# Tuning an antibody against a bacterial DUF1543 protein

The target was a bacterial protein containing a DUF1543 domain. Its binding site combined a helical face, a neighboring strand and a loop toward the C-terminus.

Target sequence: MHSLKKENQSGGVNKLKLFLVHTGYYDKKNSDGFYEQHTNIFVIAKSVYEAREKVKQNEEYIDKKMHIDGIKEIINVEGYDLELKKVAKPQEIITYSHHQIRFLKPQ

Starting antibody Fv: VH: EVQLVESGAEVKKPGSSVKVSCKASGGTFSFLSISWVRQAPGQGLEWMGRIRVSTGRTRYAQKFQGRVTITADESTSTAYMELSSLRSEDTAVYYCARVILQIVIQLFDYWGQGTTVTVSS VL: QSALTQPASVSGSLGQSVTISCTGTSSDVPLFDYVSWYQQHPGKAPNLMIYDDVRQSGVSNRFSGSKSGNTASLTISGLQAEDEADYYCSSPISGGKSVFGGGTKLTVL

This is the structural model for those sequences.
């Protein structure tokens, strides 16, 4: 039996939240470094401060010497609340390139 | 799941190099990140570094920076760790391990059987 | 010396509980989220038991993880003979790197 409990308390600086961290960097391979490139990094954190500090541990952030352009807290989408559930075993986020998705084969 | 099989034991002289292999099966190699962890006799686990196969990016523990090189060969699904300028204190079991990486998560969930490297004159 | 400090040994009697601590310094330990625990029997590779407070598949519910401040704890209740092993904590550290604690030898009396 499962029980989905409503969050009854709004006192929670300890409540985990979803953040989208918008980052920028310059890459010589793109526009010879003239234009700033951007990416988005999702983090789970209890506060925007914690989210800022977590994103600095991201490999790409470090390697590309990124900076943070902004942070968005994702509260709800189209009137649906977000519930965060901790998984038994985390998995890496896998990126499929355009070439890879053109040649995917069914299993 | 993922299985990691390492190369056989090695005996090396001080000042030489060793290159340990770690062949992966049971998954898509390009999606893996592989770490190397060593353990000297009677001692604890010591993280040496890792490689993200898809990008070739590496990270090394400060202690081994300049002496360790971690590579991966996608055609053979094999990762390698090379340690140069060997000393007697490099005598250890060298493990490869799959690491799950997500920002602040680093979990070593599949381990090779370990490779014994003995450095003696 | 590791950025994560563990006691060198702990002991407990069959059926009792023990707690193994893993303490980091604020300058070396990243912001707090995921310490992982590994069990190693002699001659074997380490085995991932817990990340944070989440047991891995096949791990007895006698094992639990917790955290308070800069200290993570592994608690083993109902000690059994097979629990005698070395236990390591691990944490991410700054620069996208990782570290293991020095290890704790658990003796079951």

Antibody residues are labeled HC (heavy chain) or LC (light chain), and unlabeled residues belong to the target. Numbering runs sequentially along each chain, without an antibody numbering scheme. All structures and binding outcomes were computed, not measured. Each design was built on, and compared with, the best so far, called the incumbent.

## 1. HC I103K and LC D33S

HC Ile103, in CDR-H3, lightly touched Ile41, Phe42, Val43, Lys54, Gln57 and Asn58, while LC Asp33 lay near the similarly charged Glu50. The pair was predicted to be strongly deleterious and was dropped. No reliable bound structure emerged. A lysine may be unwelcome beside a hydrophobic strand and Lys54, though neither swap was tested alone.

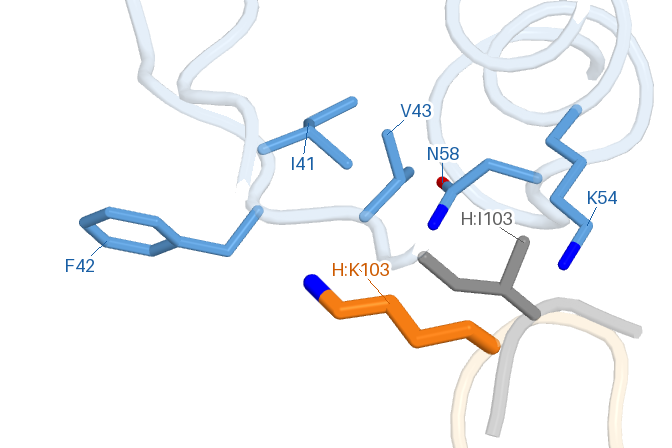
HC I103K with Ile41, Phe42, Val43, Lys54 and Asn58; close-ups show the old side chain gray, the new one orange and target residues blue. Dashes in these pictures mark polar contacts in a single prediction; the text goes by what most predictions agree on, which may be fewer bonds.

## 2. HC R57S and LC Y51W

HC Arg57, in CDR-H2, formed a salt bridge with Asp63 but sat near positive Lys64. Framework residue LC Tyr51 rested against Lys86, Ala88 and Pro90 and hydrogen-bonded to the Val87 backbone. Predicted to be beneficial, these swaps produced a new incumbent.

HC Ser57 hydrogen-bonded to Glu59 and Asp63, while LC Trp51 bonded to the backbones of both Val87 and Ala88. Reduced repulsion or extra hydrogen bonding could explain the gain.

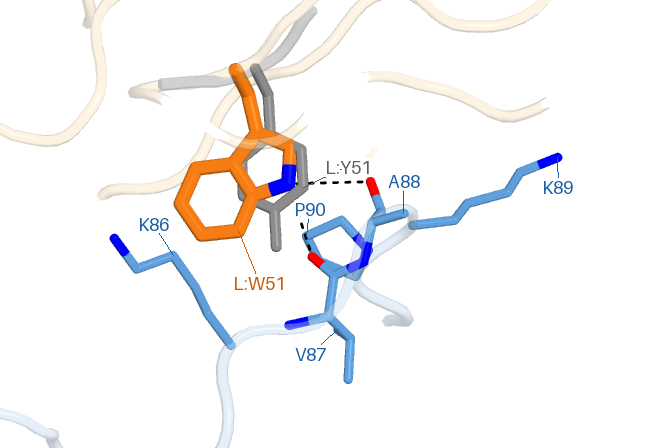
LC Y51W beside Lys86, Val87, Ala88, Lys89 and Pro90.

## 3. HC S57Q

Glutamine replaced HC Ser57, the hydrogen-bond partner of Glu59 and Asp63. This swap was predicted to be deleterious, so serine stayed. The longer side chain leaned on Asp63 without either bond, and HC Arg59 lost its bond to the Glu59 backbone. Glutamine perhaps offered too little in return.

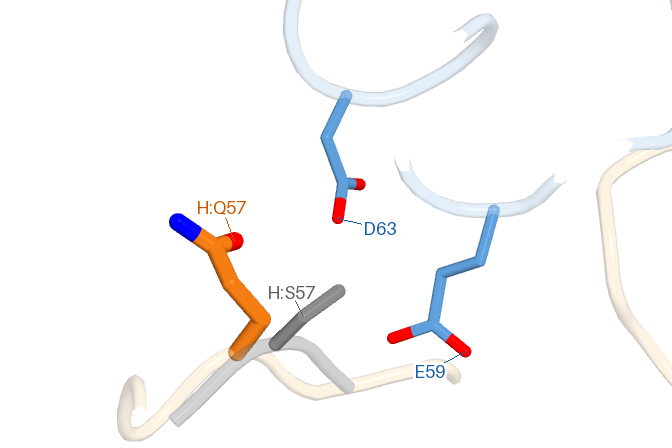
HC S57Q with Glu59 and Asp63.

## 4. HC V99H and LC W51V

HC Val99, in CDR-H3, only grazed Glu92, whereas LC Trp51 lay against Lys86 and Pro90 and bonded to the backbone between them. The prediction was strongly deleterious, and the incumbent stood. The complex could not be modelled confidently, leaving it unclear whether the bulkier histidine, the branched valine or both were responsible.

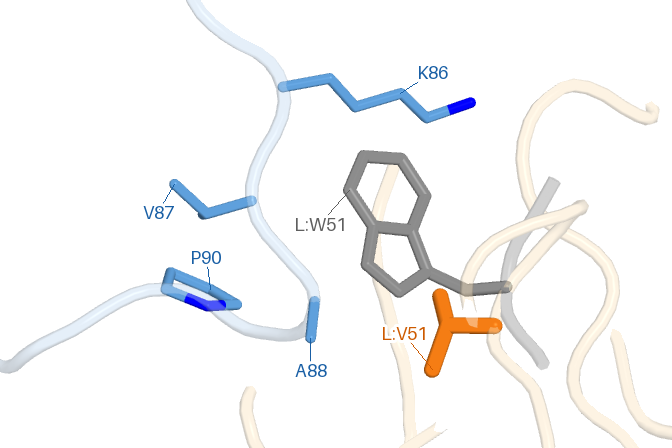
LC W51V near Lys86, Val87, Ala88 and Pro90.

## 5. HC S57F

An aromatic ring took the place of the HC Ser57 hydroxyl that bonded to Glu59 and Asp63. The swap was predicted to be neutral and was not kept. Phenylalanine lost the same hydrogen bonds as glutamine but settled against both Asp63 and Lys64, so broader packing may have compensated.

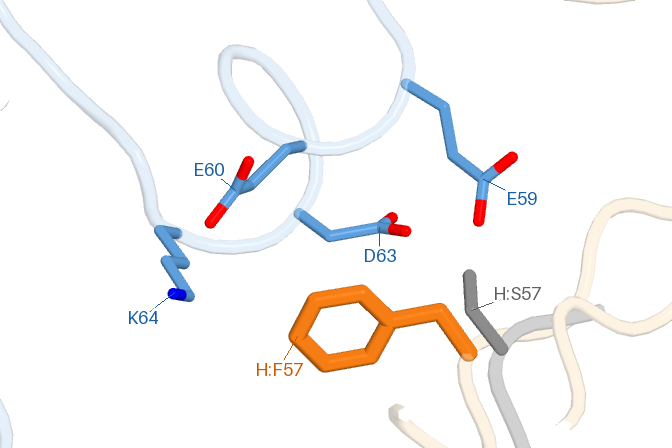
HC S57F with Glu59, Glu60, Asp63 and Lys64.

## 6. HC R98E

HC Arg98, at the base of CDR-H3, held a positive charge near Lys89. Reversing that charge was predicted to be neutral, and arginine remained. Glutamate found no lasting target partner, suggesting that this position was too peripheral for its charge to matter much.

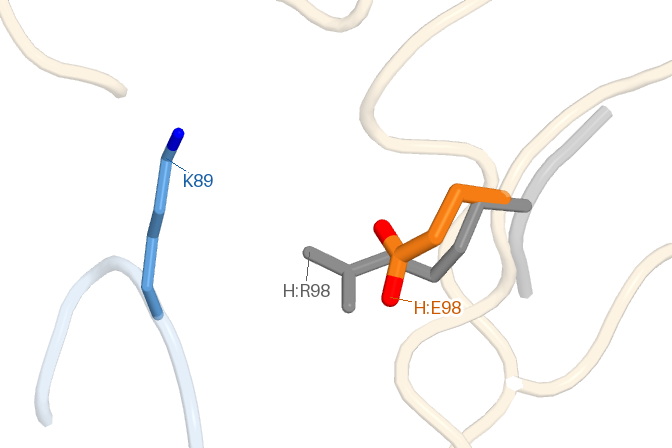
HC R98E near Lys89.

## 7. LC L31F and LC W51Y

LC Leu31, in CDR-L1, had no persistent target contact, while LC Trp51 engaged Lys86, Pro90 and the loop backbone. Together the swaps were predicted to be neutral, leaving the incumbent in place. LC Phe31 reached Glu53, Lys54 and Gln57, but LC Tyr51 retained only Pro90. A gain and a loss may have cancelled.

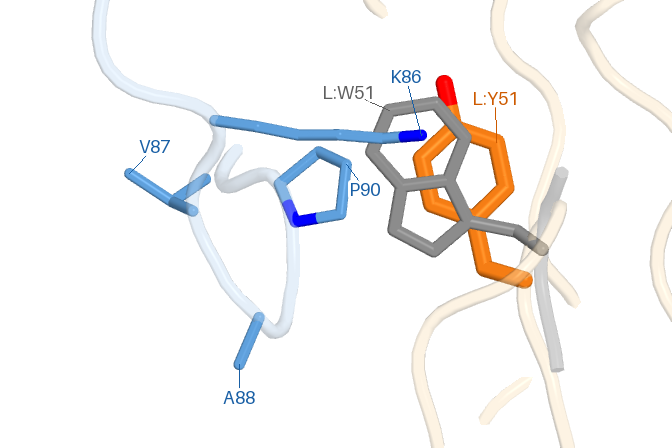
LC W51Y with Lys86, Val87, Ala88 and Pro90.

## 8. HC R52E

HC Arg52, in CDR-H2, made salt bridges with Glu59 and Glu92. Glutamate here was predicted to be strongly deleterious and was rejected. No dependable binding arrangement was found, probably because attraction to two acidic side chains had become repulsion.

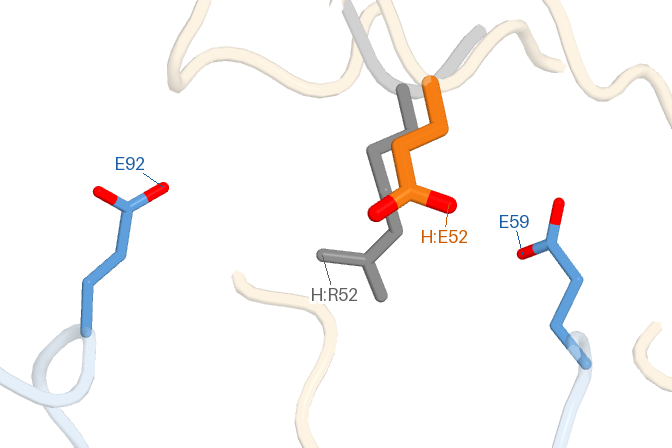
HC R52E with Glu59 and Glu92.

## 9. LC Q56V

LC Gln56, in CDR-L2, hydrogen-bonded to the Ala88 backbone. The computed effect of valine was neutral, so the incumbent held. That bond disappeared, along with hydrogen bonds elsewhere to Lys54, Val87 and Lys89. The contacts did not explain why these losses were tolerated.

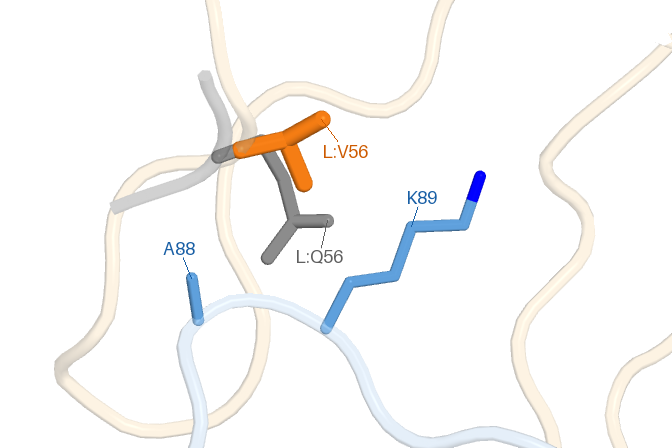
LC Q56V beside Ala88 and Lys89.

## 10. HC R52K and HC R98S

This design altered HC Arg52, which bridged Glu59 and Glu92, and HC Arg98, near Lys89. It was predicted to be deleterious and was set aside. HC Lys52 touched Glu59 but formed neither salt bridge, and HC Ser98 made no stable contact.

Since HC position 98 had tolerated charge reversal, the lysine was the likelier cause. Keeping a charge does not necessarily preserve the reach and hydrogen-bond geometry of arginine.

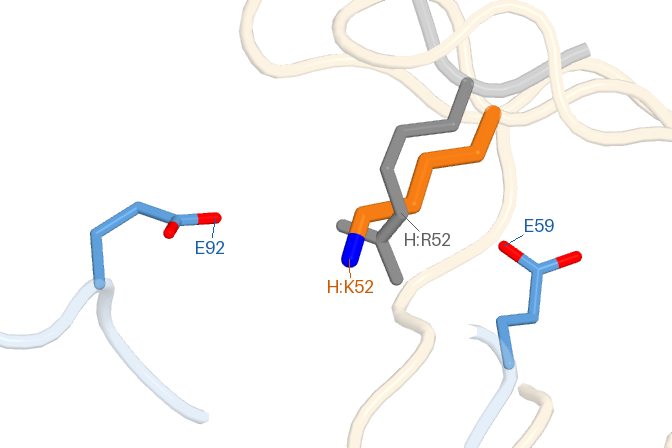
HC R52K with Glu59 and Glu92.

## 11. LC W51A and LC D53T

LC Trp51 lay along the target loop, where LC Asp53 of CDR-L2 formed a salt bridge with Lys86. Replacing both was predicted to be neutral, and neither swap was retained. The new residues only brushed Ala88 and Lys86, respectively. However, LC Tyr34 gained packing against Pro90 and LC Asp52 against Lys86, so neighbors may have filled in.

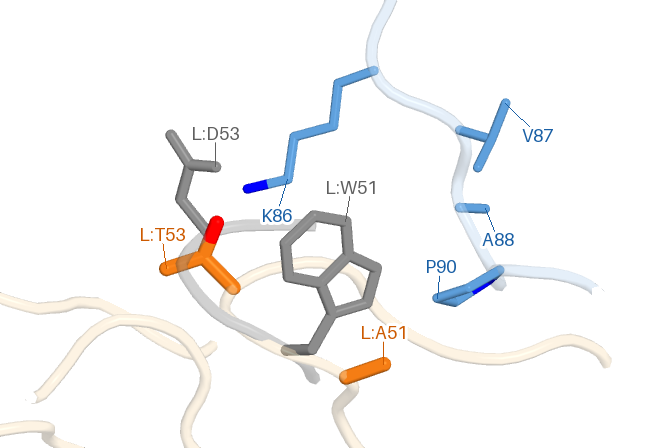
LC W51A and LC D53T with Lys86, Val87, Ala88 and Pro90.

## 12. LC L31F

LC Leu31, which lacked a steady partner, was now swapped alone. Phenylalanine was predicted to be beneficial and joined the incumbent. Its ring rested on Lys54 and Gln57, probably covering helix surface that leucine had missed. This also suggested that LC W51Y had masked the benefit in design 7.

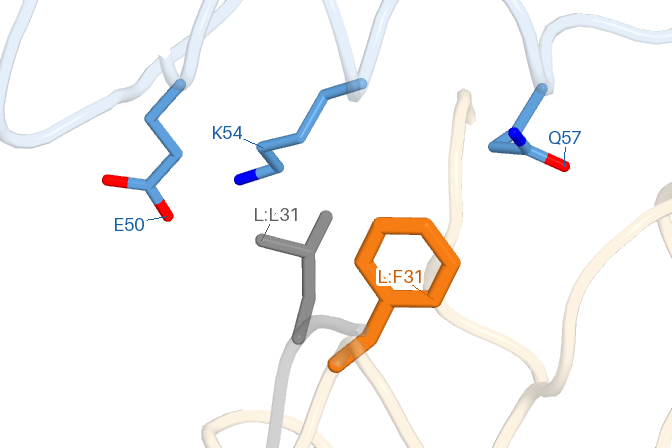
LC L31F near Glu50, Lys54 and Gln57.

## 13. HC F31R and LC G96S

HC Phe31, in CDR-H1, lay against Ile94, and LC Gly96, in CDR-L3, skimmed Gln57 and Ile62. The combination was predicted to be beneficial, and both swaps were carried forward.

HC Arg31 scarcely reached Glu92, while LC Ser96 packed against Glu59. HC Gln102 regained a hydrogen bond to the Gln91 backbone, although HC Arg52 lost its bridge to Glu92. Added packing or better charge complementarity might have helped, but neither swap was isolated.

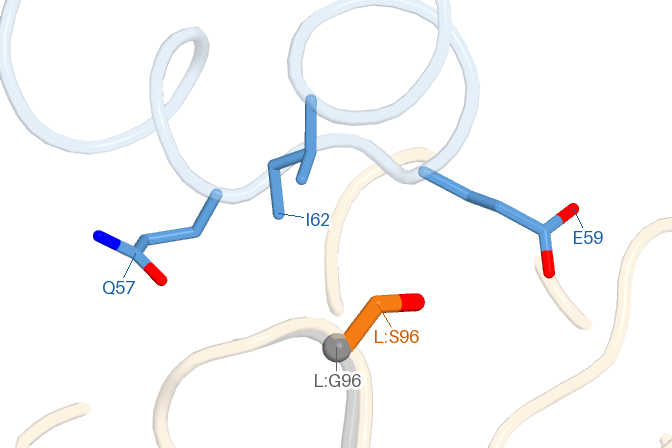
LC G96S with Gln57, Glu59 and Ile62.

## 14. HC I103T and LC S96K

HC Ile103 nestled against Val43 and Lys54, and LC Ser96 against Glu59. These swaps were predicted to be strongly deleterious and were discarded. Threonine traded that packing for a hydrogen bond to Asn58, while lysine touched Glu59 without a salt bridge. HC Ser57 and HC Arg59 also lost contacts with Glu59. Reduced hydrophobic packing and crowding around Glu59 were both plausible causes.

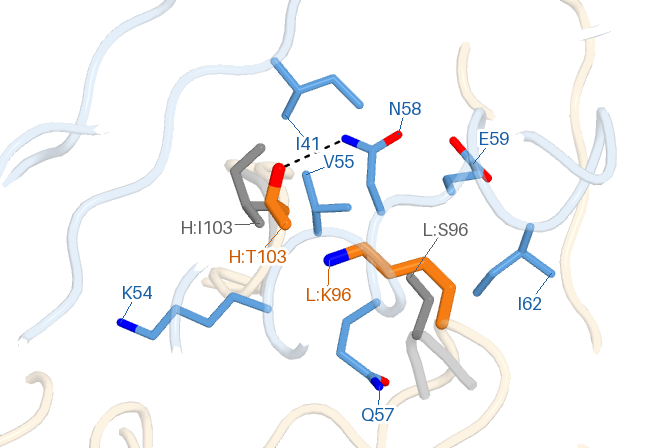
HC I103T and LC S96K with Ile41, Lys54, Val55, Gln57, Asn58, Glu59 and Ile62.

## 15. HC R50Y

HC Arg50, in CDR-H2, supplied another salt bridge to Glu59. With tyrosine predicted to be neutral, arginine stayed. The new side chain both hydrogen-bonded to Glu59 and packed against it, apparently an even exchange for the ion pair.

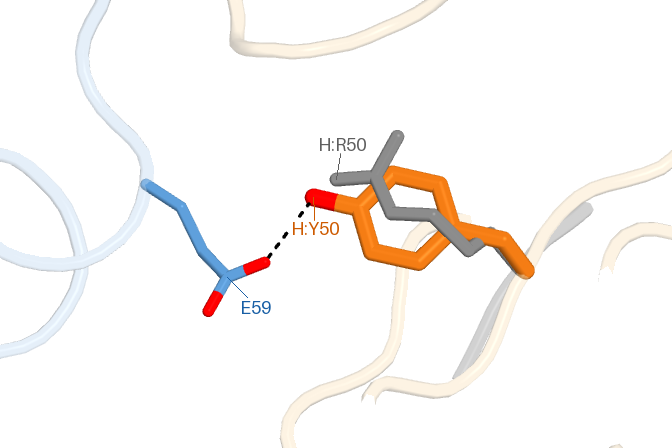
HC R50Y beside Glu59.

## 16. HC Y110A

HC Tyr110, in CDR-H3, hydrogen-bonded to Lys89. Trimming it to alanine was predicted to be neutral, and the incumbent was unchanged. The bond vanished, perhaps cheaply because HC Asp109 already paired with that lysine.

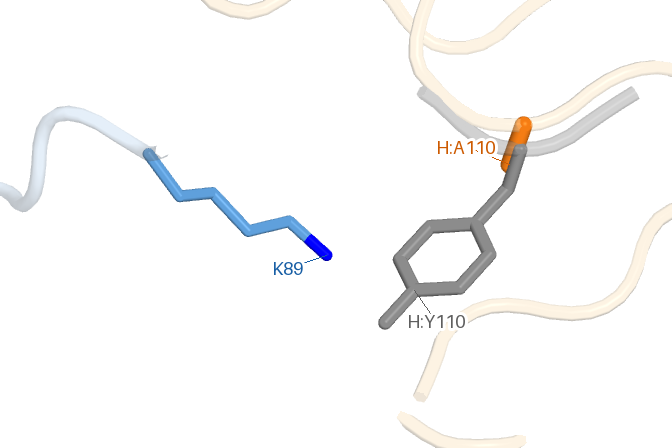
HC Y110A near Lys89.

## The resulting antibody

Design 13 was the overall best, carrying HC F31R, HC R57S, LC L31F, LC Y51W and LC G96S. Together these were predicted to be strongly beneficial relative to the start, with moderate confidence in the modelled interface.

Final sequence: VH: EVQLVESGAEVKKPGSSVKVSCKASGGTFSRLSISWVRQAPGQGLEWMGRIRVSTGSTRYAQKFQGRVTITADESTSTAYMELSSLRSEDTAVYYCARVILQIVIQLFDYWGQGTTVTVSS VL: QSALTQPASVSGSLGQSVTISCTGTSSDVPFFDYVSWYQQHPGKAPNLMIWDDVRQSGVSNRFSGSKSGNTASLTISGLQAEDEADYYCSSPISGSKSVFGGGTKLTVL

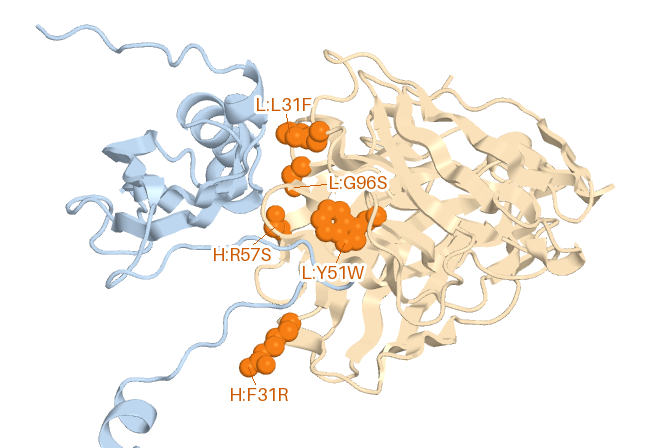
The whole final complex, with the target pale blue, the antibody pale orange and side chains that differ from the start as orange spheres.

## What this target wants from a binder

Around Glu59 and Asp63, the predictions favored positive charges and hydrogen-bond donors: HC Arg52, supported by HC Arg59 and either arginine or tyrosine at HC 50. Serine or phenylalanine suited HC 57 better than glutamine did. LC Ser96 and HC Arg31 were favored as a pair.

On the strand and adjoining helix, the models favored hydrophobic side chains, with HC Ile103 against Val43 and Lys54, and LC Phe31 against Gln57. Along the loop, they placed HC Ile100, HC Ile105 and HC Leu107 around Pro90, LC Asp52 and LC Asp53 opposite Lys86, and HC Asp109 opposite Lys89, though most of these loop contacts went untested. Tryptophan appeared preferable to tyrosine at LC 51, yet a design with alanine there was tolerated.

The predictions argued most clearly against an acidic residue at HC 52, and probably against lysine there too. On the less direct evidence of paired swaps, they also disfavored polar or charged residues at HC 103, lysine at LC 96, and HC His99 combined with LC Val51.